The starting design was a 119-residue nanobody modelled against an anti-anti-sigma regulatory factor, sitting across a largely helical patch and its neighboring loops. Every structure and every verdict on binding here came from computation rather than experiment. Residues are numbered sequentially along each chain, not by an antibody scheme.

Target: MATADFKHLEVSMVKEVAVVEIVSKDLRGPDLALELGAELTTVAGQEWAKQLLLNFRHVRFLSSTGFAVLAKLLNDAKATGQEVKLCELDPDVRIGADIIGLSKYVDIHDHESAALKAFKD

Starting nanobody: QVQLVESGGGLVQAGGSLRLSCAASGITGVILFMGWYRQAPGKERELVAGIDGFDGDTYYADSVKGRFTISRDNAKNTVYLQMNSLKPEDTAVYYCAALIFPGLDYEYWGQGTQVTVSS

Here is the predicted structure of the unmutated complex.
């Protein structure tokens, strides 16, 4: 797997799952959302990224435009059959996800290990 | 269907003011972001000002800070752009934009309104 010079992401493989760690703590405003979205689009376009796990352990704040980026990722993934899950959301970030109804759209797990086991073989 | 309708554009002399309005209708989801973009001839579309749907934080392009003010009337799903101290460089088509989840297109755009600032 080729390592990219991402600003907001670190990507690794655990078996067939691309684990995408979002390393930015505060994702505020449309400029940061655009940067995050471009990086996620790059990862989601890779042949090895059929199963994506987004890990939010470092994210303390995600603005509504950041959630819009996630919503677009999930919508695109549904169209191509790509499997996406989220894990380790800060309680405040989880509240935002619940408010917009995102949690009805995607599996959200408390721990990365549980999320990894939930992907289809 | 979601519709964004802009109004308030026109021709104005440098130093003058305009107030743009954008009314959103047909919304069946949550508005995550509303704002104004502009595109001058031969240039890329750029964000001018925006409002976050959660906390109401406002964002401005450096070129308009101190001169433009964005505001929102949540009860009417309407955003306004008060444009003061207008310069010829502000001449562009101004587009209202919204990010709405869930939705078919998710990103929604108005038709645009021309703002022309004469020197």
């Amino acid at each position: 797997m080729a390592t990219a010079d991402f600003k907001h992401l670190e990507v690794s493989m655990v078996k067939e799952v691309a684990v995408v760690e979002i390393v930015s703590k505060d994702l505020r405003g449309p400029d940061l959302a655009l940067e995050l979205g471009a990086e996620l689009t790059t990862v989601a376009g890779q042949e090895w990224a059929k199963q994506l796990l987004l890990n939010f352990r470092h994210v303390r704040f995600l603005s509504s435009t950041g959630f819009a980026v996630l919503a677009k990722l999930l919508n695109d993934a549904k169209a191509t059959g790509q499997e996406v899950k989220l894990c380790e959301l800060d309680p405040d970030v989880r509240i935002g996800a619940d408010i917009i109804g995102l949690s009805k759209y995607v599996d959200i797990h408390d721990h990365e290990s549980a999320a990894l086991k939930a992907f289809k073989d | 269907q979601v519709q964004l309708v802009e109004s308030g554009g026109g021709l104005v002399q440098a130093g003058g003011s305009l107030r743009l309005s954008c009314a959103a209708s047909g919304i069946t989801g949550v508005i995550l972001f509303m704002g104004w973009y502009r595109q001058a001839p031969g240039k890329e579309r750029e964000l001018v000002a925006g409002i976050d749907g959660f906390d109401g934080d406002t964002y401005y392009a450096d070129s308009v800070k101190g001169r433009f003010t964005i505001s929102r009337d949540n009860a009417k799903n309407t955003v306004y752009l008060q444009m003061n101290s207008l310069k010829p460089e502000d001449t562009a088509v101004y587009y209202c934009a919204a990010l709405i989840f869930p939705g078919l297109d998710y990103e929604y755009w108005g038709q645009g309104t021309q703002v022309t600032v004469s020197s």

In CDR1, Val30 and Leu32 packed against the target's Ile100, while Phe33 lay on its Pro30 and Thr65. In CDR2, Asp52 and Gly53 hydrogen-bonded to target Ser64, Phe54 rested beside it, and Tyr59 met the target's Gly29 and Pro30. CDR3 placed Phe101 among target Ala71, Ile100, Leu102 and Tyr105, and Tyr106 near target Lys72.

## Variant 1: CDR2 and CDR3

With Asp52→Glu, Phe54→Leu and Asp105→Leu, predicted affinity increased. Asp52 had hydrogen-bonded only to target Ser64, whereas the longer Glu52 also reached the backbone and side chain of Thr65. Leu54 covered less surface than the phenylalanine but stayed against target Ser64, Phe67 and Ile100. Leu105 packed on target Lys72, where the aspartate had made no steady contact. The credit could not be divided, and all three substitutions entered the current lead.

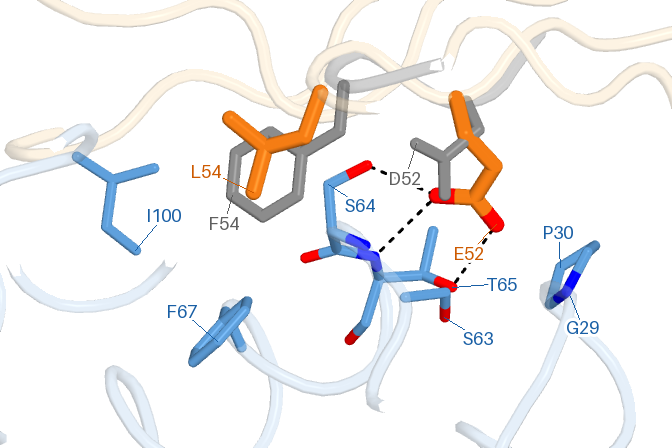
Phe54→Leu and Asp52→Glu near target Ser64, Thr65 and Phe67, with old side chains gray, new ones orange and target residues blue. Only one of the repeated predictions is pictured each time, with dashes for its possible hydrogen bonds; the description keeps to bonds found in a majority of the models.

## Variant 2: position 59

Tyr59→Leu made predicted binding much weaker. The tyrosine had lain against target Pro30, and with leucine the nanobody had no reliable placement. Aromatic rings stack well on proline, which a shorter, branched side chain probably could not imitate.

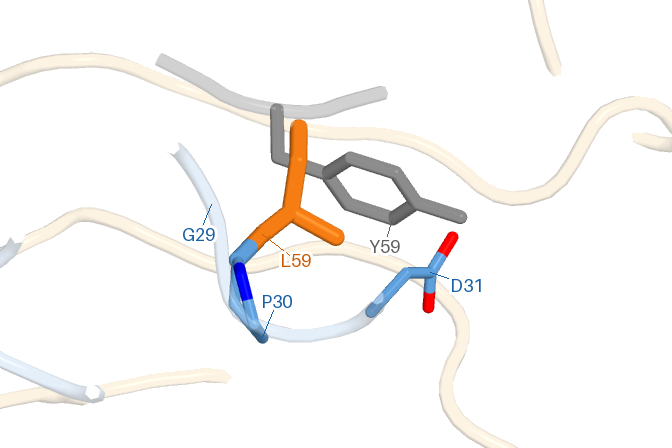
Tyr59→Leu beside target Gly29, Pro30 and Asp31.

## Variant 3: positions 32, 55 and 101

Predicted affinity fell sharply with Leu32→Asn, Asp55→Leu and Phe101→Glu. Asn32 traded the leucine's packing on target Ser64, Ala68 and Ile100 for a hydrogen bond to Thr65, and Glu101 lost the phenylalanine's hydrophobic contacts. The nanobody shifted, and Leu55 settled against target Phe67, Ile99 and Ile100. That new packing apparently could not offset putting polar groups on a greasy surface.

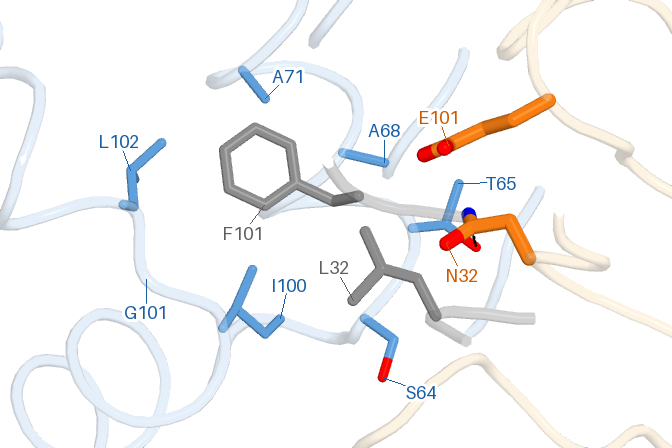
Leu32→Asn and Phe101→Glu with target Thr65, Ala68, Ala71 and Ile100.

## Variant 4: position 32

Leu32→Trp caused a large decrease in predicted affinity. Leucine had fitted among target Ser64, Ala68 and Ile100, but the tryptophan variant gave no dependable model of the complex. Both residues are hydrophobic, so size and shape probably mattered here too.

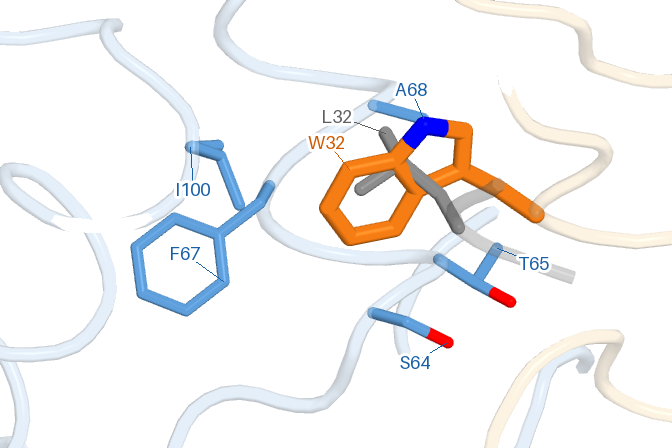
Leu32→Trp near target Ser64, Ala68 and Ile100.

## Variant 5: position 104

After Leu104→Arg, predicted binding was much stronger. The leucine had made no lasting contact, while the arginine packed on target Asn75. Binder Leu105 gained a backbone hydrogen bond to the same asparagine and packing on Ala71, and Glu52 reached the backbone of target Gly29. A long side chain with a polar tip plausibly suited this edge of the site and helped seat the loop. This became the current lead.

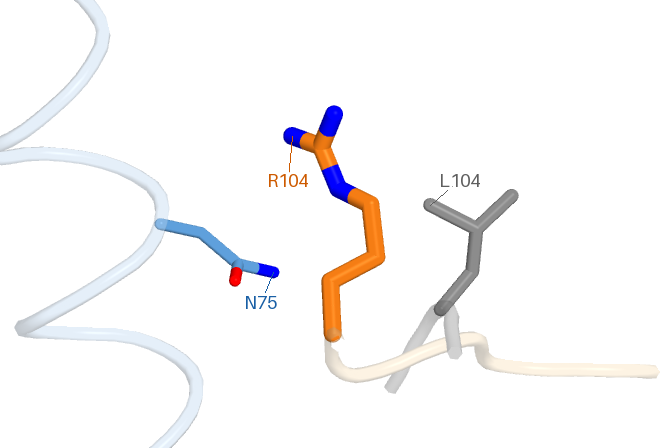
Leu104→Arg beside target Asn75, with the old binder laid onto the new pose.

## Variant 6: positions 54, 59 and 105

Combining Leu54→Ile, Tyr59→Phe and Leu105→Phe greatly decreased predicted affinity. Ile54 preserved the leucine's packing. Phe59 still lay on target Pro30 but, lacking a hydroxyl, lost the hydrogen bond to the Gly29 backbone. Phe105 gave up the contacts with target Ala68, Ala71 and Asn75. Either loss could have contributed.

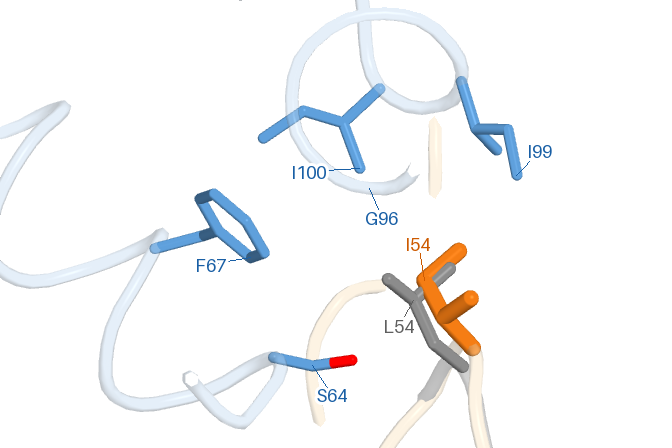
Leu54→Ile near target Ser64, Phe67 and Ile100.

## Variant 7: position 30

Val30→Ile left predicted binding far weaker. Both side chains packed on target Ile100, although binder Glu52 lost its hydrogen bond to target Gly29. The contacts did not readily explain so large an effect from one added methylene.

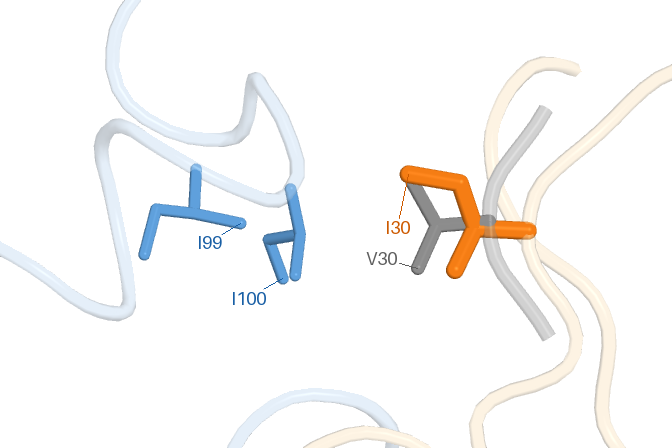
Val30→Ile beside target Ile99 and Ile100.

## Variant 8: position 34

Predicted affinity was essentially unchanged by Met34→Thr. Neither residue made steady contact with the target, consistent with a position outside the interface. The current lead kept its methionine.

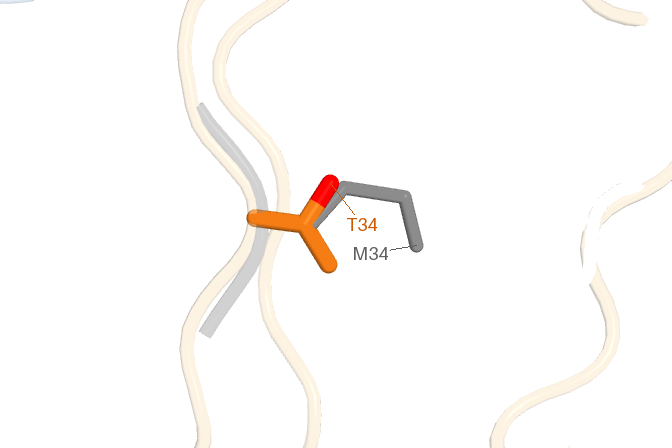
Met34→Thr, with no target residue close enough to be drawn.

## Variant 9: all three CDRs

Leu32→Gln, Phe33→Met, Glu52→Leu and Arg104→Tyr together made predicted binding much weaker. No trustworthy pose emerged. The original residues had supplied packing on target Ile100, Pro30 and Asn75, plus the hydrogen bonds around target Ser64, so no single substitution could be blamed.

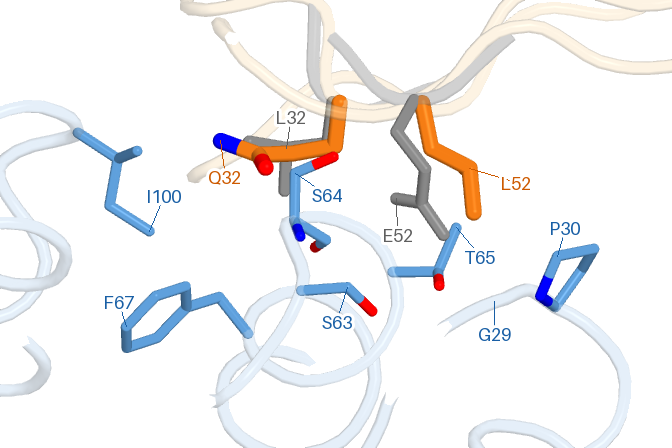
Glu52→Leu and Leu32→Gln near target Ser64, Thr65 and Ile100, with the variant laid onto the earlier design's pose.

## Variant 10: CDR1 and CDR3

Met34→Thr, Leu99→Gln, Pro102→Gly and Tyr106→Asn increased predicted affinity. Gln99 only grazed target Thr65 and Ala68, much as the leucine had grazed Ala68. Gly102 lost a faint contact with target Tyr105, and binder positions 34 and 106 had no steady contact before or after. The contacts therefore did not explain the gain. Since Met34→Thr alone had been neutral, a change in CDR3 shape or flexibility was one possibility. All four substitutions joined the current lead.

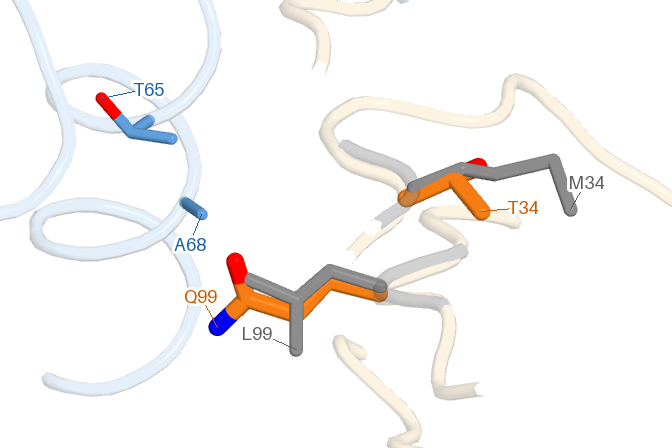
Leu99→Gln and Met34→Thr, with target Thr65 and Ala68.

## Variant 11: positions 32, 52, 54 and 104

Predicted affinity dropped steeply with Leu32→Thr, Glu52→Ile, Leu54→Met and Arg104→Asn. The complex could not be modelled with confidence. Isoleucine cannot reproduce the glutamate's side-chain hydrogen bonds, and threonine offers less nonpolar surface to target Ile100 than leucine, but neither effect was isolated.

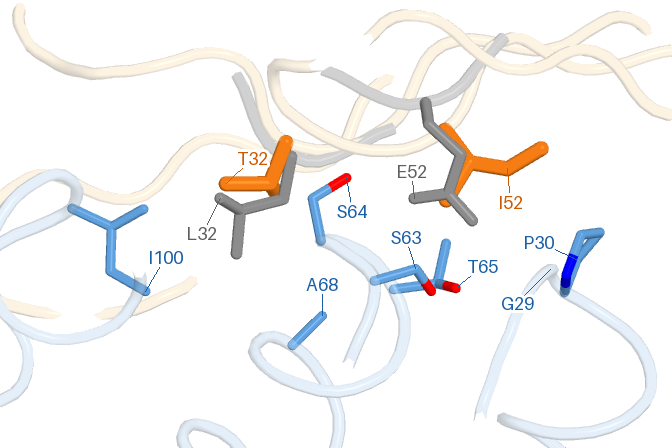
Glu52→Ile and Leu32→Thr near target Ser64, Thr65 and Ile100, with the variant laid onto the earlier design's pose.

## Variant 12: position 33

Phe33→Gln weakened predicted binding. Glutamine kept the contact with target Thr65 but lost the one with Pro30. Binder Glu52 also lost hydrogen bonds to target Gly29 and Ser63, and binder Phe101 came away from target Ile100. The ring probably both covered the proline and steadied the surrounding interface.

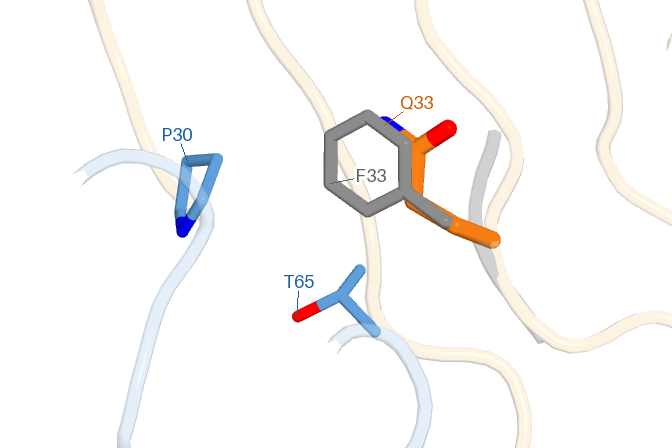
Phe33→Gln beside target Pro30 and Thr65.

## Variant 13: CDR1 and CDR2

The combination of Leu32→Arg, Gly53→Asp, Asp57→Thr and Tyr59→Asp produced a large decrease in predicted affinity. No convincing pose remained. Charges had replaced the leucine on target Ile100, the tyrosine on target Pro30 and the glycine bonded to target Ser64, and burying any of them would probably be costly. Binder Asp57 had only brushed target Arg28.

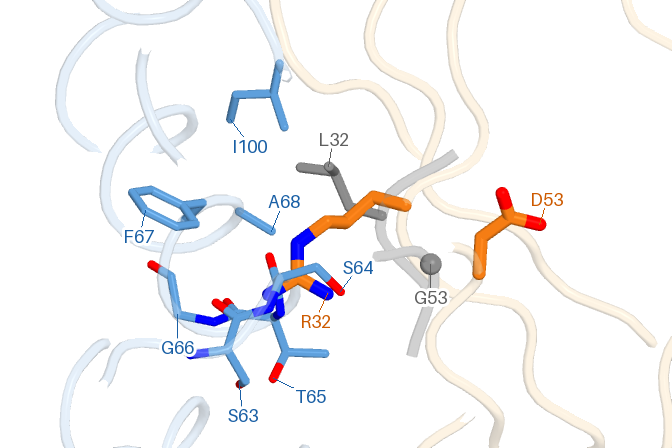
Leu32→Arg and Gly53→Asp near target Ser64, Ala68 and Ile100, with the variant laid onto the earlier design's pose.

## Variant 14: positions 32, 59, 101 and 103

With Leu32→Trp, Tyr59→Thr, Phe101→Asp and Gly103→Ser, predicted binding was far weaker. The nanobody's placement became uncertain, as it had with Leu32→Trp alone. This variant also removed the rings that had covered target Pro30 and the patch around target Leu102.

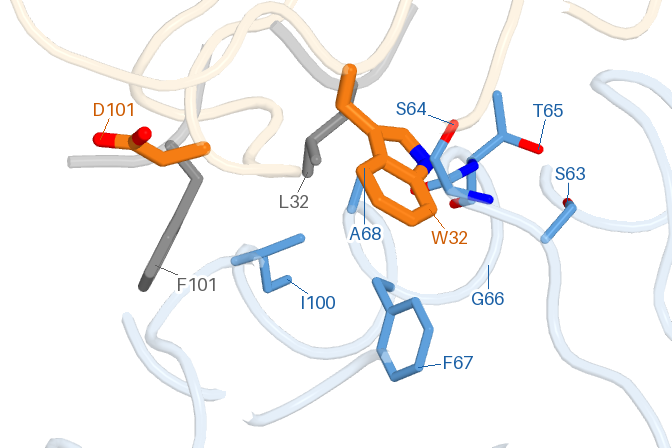
Leu32→Trp and Phe101→Asp with target Ser64, Ala68 and Ile100, the variant laid onto the earlier design's pose.

## Variant 15: positions 52, 54 and 105

Glu52→Asp, Leu54→Phe and Leu105→Asp restored three starting residues, and predicted affinity decreased greatly. Of the glutamate's network, the shorter Asp52 kept only the bond to the target's Ser64 backbone. Phe54 touched target Ile100 but not Ser64. Asp105 lost the leucine's hold on the target helix, and binder Arg104 left target Asn75. The result supported the earlier trio as a group.

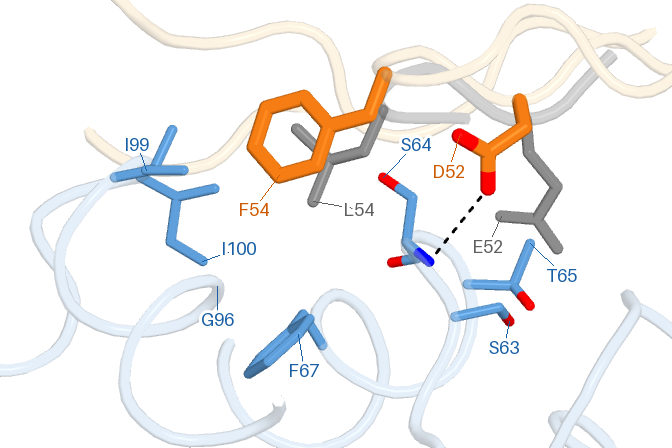
Glu52→Asp and Leu54→Phe near target Ser64, Thr65 and Ile100.

## Variant 16: position 52

On its own, Glu52→Leu made predicted binding much weaker. Glutamate had hydrogen-bonded to target Gly29, Ser63, Ser64 and Thr65, and without it no reliable pose was found. A carboxylate suits this cluster of hydroxyls and backbone amides, which leucine would probably cover without satisfying.

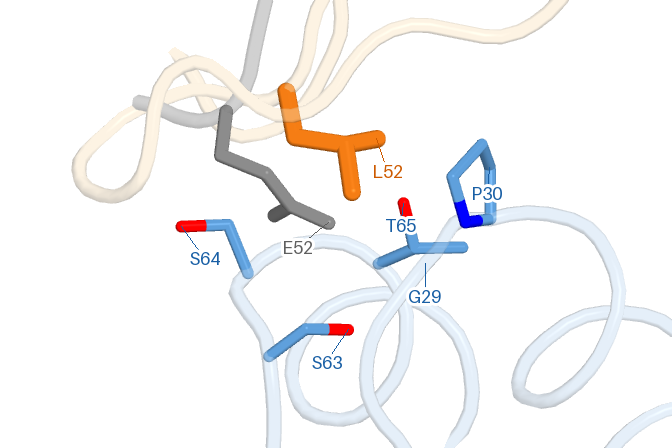
Glu52→Leu beside target Gly29, Ser63, Ser64 and Thr65.

## Variant 17: positions 32, 53 and 105

A steep fall in predicted affinity followed Leu32→Ala, Gly53→Gln and Leu105→Ala. The model did not settle on a credible complex. The alanines removed side chains that had packed around target Ala68, while glutamine added bulk where the binder's backbone approached target Ser64. Lost packing, crowding or both could have been responsible.

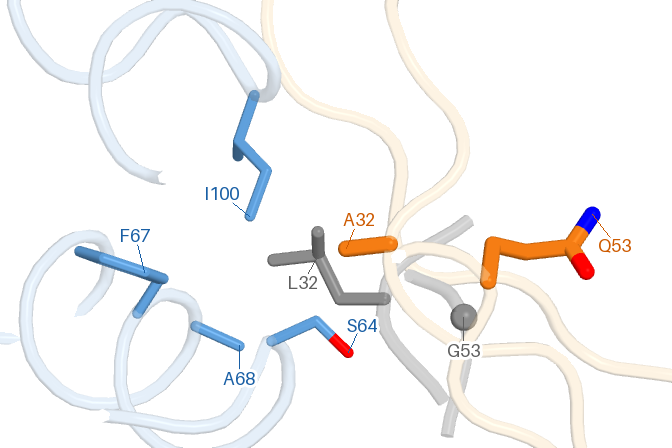
Leu32→Ala and Gly53→Gln near target Ser64, Ala68 and Ile100.

## Variant 18: position 101

Phe101→Ala sharply decreased predicted affinity. The ring had packed among target Ala71, Ile100, Leu102 and Tyr105, whereas alanine only skimmed Ile100. The nanobody shifted, pulling its Phe33 and framework Leu47 off target Pro30. This suggested that the large hydrophobic side chain anchored the whole pose.

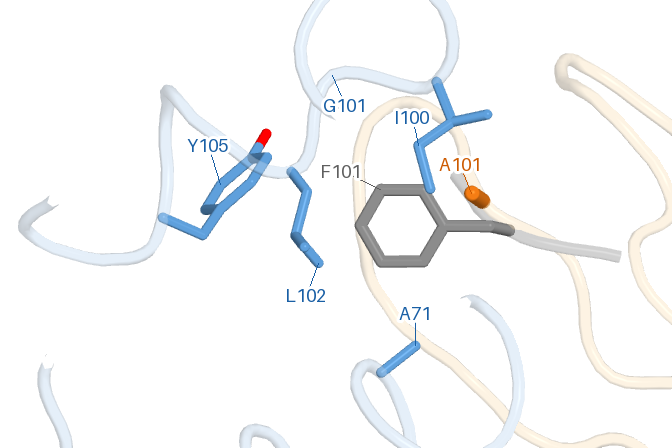
Phe101→Ala among target Ala71, Ile100, Leu102 and Tyr105.

## Variant 19: positions 59, 101 and 103

Predicted binding was much weaker with Tyr59→His, Phe101→Asp and Gly103→Pro. No dependable pose was obtained. Aspartate was a poor chemical match for the hydrophobic patch around target Leu102, histidine lacked the tyrosine's reach toward target Gly29, and proline may have constrained CDR3. Their separate effects remained unknown.

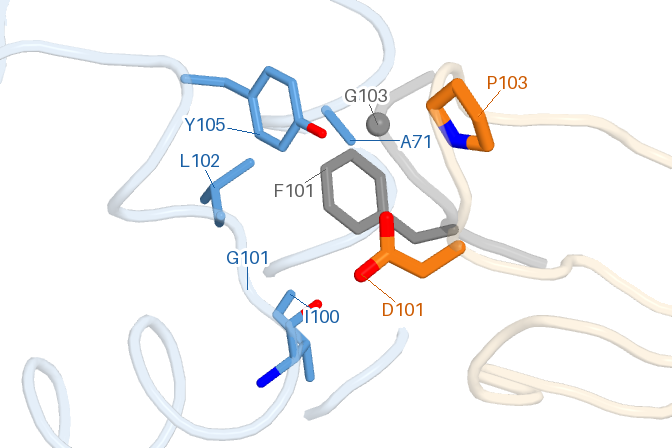
Phe101→Asp and Gly103→Pro near target Ile100, Leu102 and Tyr105, with the variant laid onto the earlier design's pose.

## The resulting design

Variant 10 was the best overall, with a confidently modelled interface and much stronger predicted binding than the start. It carried Met34→Thr, Asp52→Glu, Phe54→Leu, Leu99→Gln, Pro102→Gly, Leu104→Arg, Asp105→Leu and Tyr106→Asn.

Final nanobody: QVQLVESGGGLVQAGGSLRLSCAASGITGVILFTGWYRQAPGKERELVAGIEGLDGDTYYADSVKGRFTISRDNAKNTVYLQMNSLKPEDTAVYYCAAQIFGGRLNEYWGQGTQVTVSS

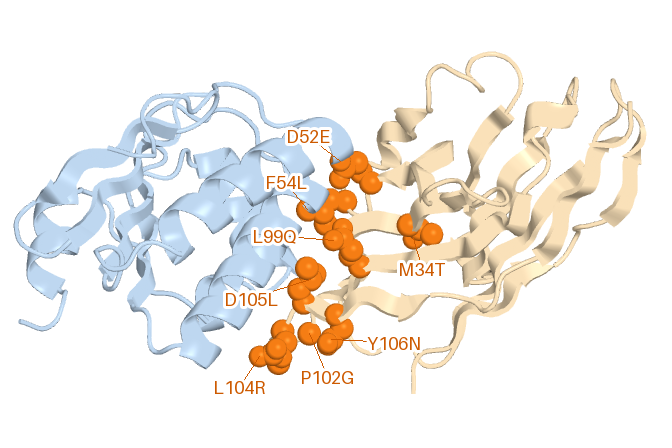
The whole final complex, with the target pale blue, the binder pale orange and side chains that differ from the start as orange spheres.

## What this target wants

The predictions favored well-fitted hydrophobic side chains around target Ile100: valine at binder position 30, leucine at 32 and a large ring at 101. Target Pro30 was best served by the binder's Phe33 and Tyr59, the latter also hydrogen-bonding to the target's Gly29 backbone.

Between those patches, target Ser63, Ser64 and Thr65 favored a hydrogen-bond acceptor with glutamate's reach at binder position 52. Gly53 and Leu54 sat alongside it, though neither was tested alone. Toward target Asn75, the models favored arginine at binder position 104, with Leu105 lying along the helix.

The predictions argued against polar or charged residues on the hydrophobic patches, a nonpolar residue at binder position 52, extra bulk at 30 or 32, and loss of the rings at 33, 59 or 101.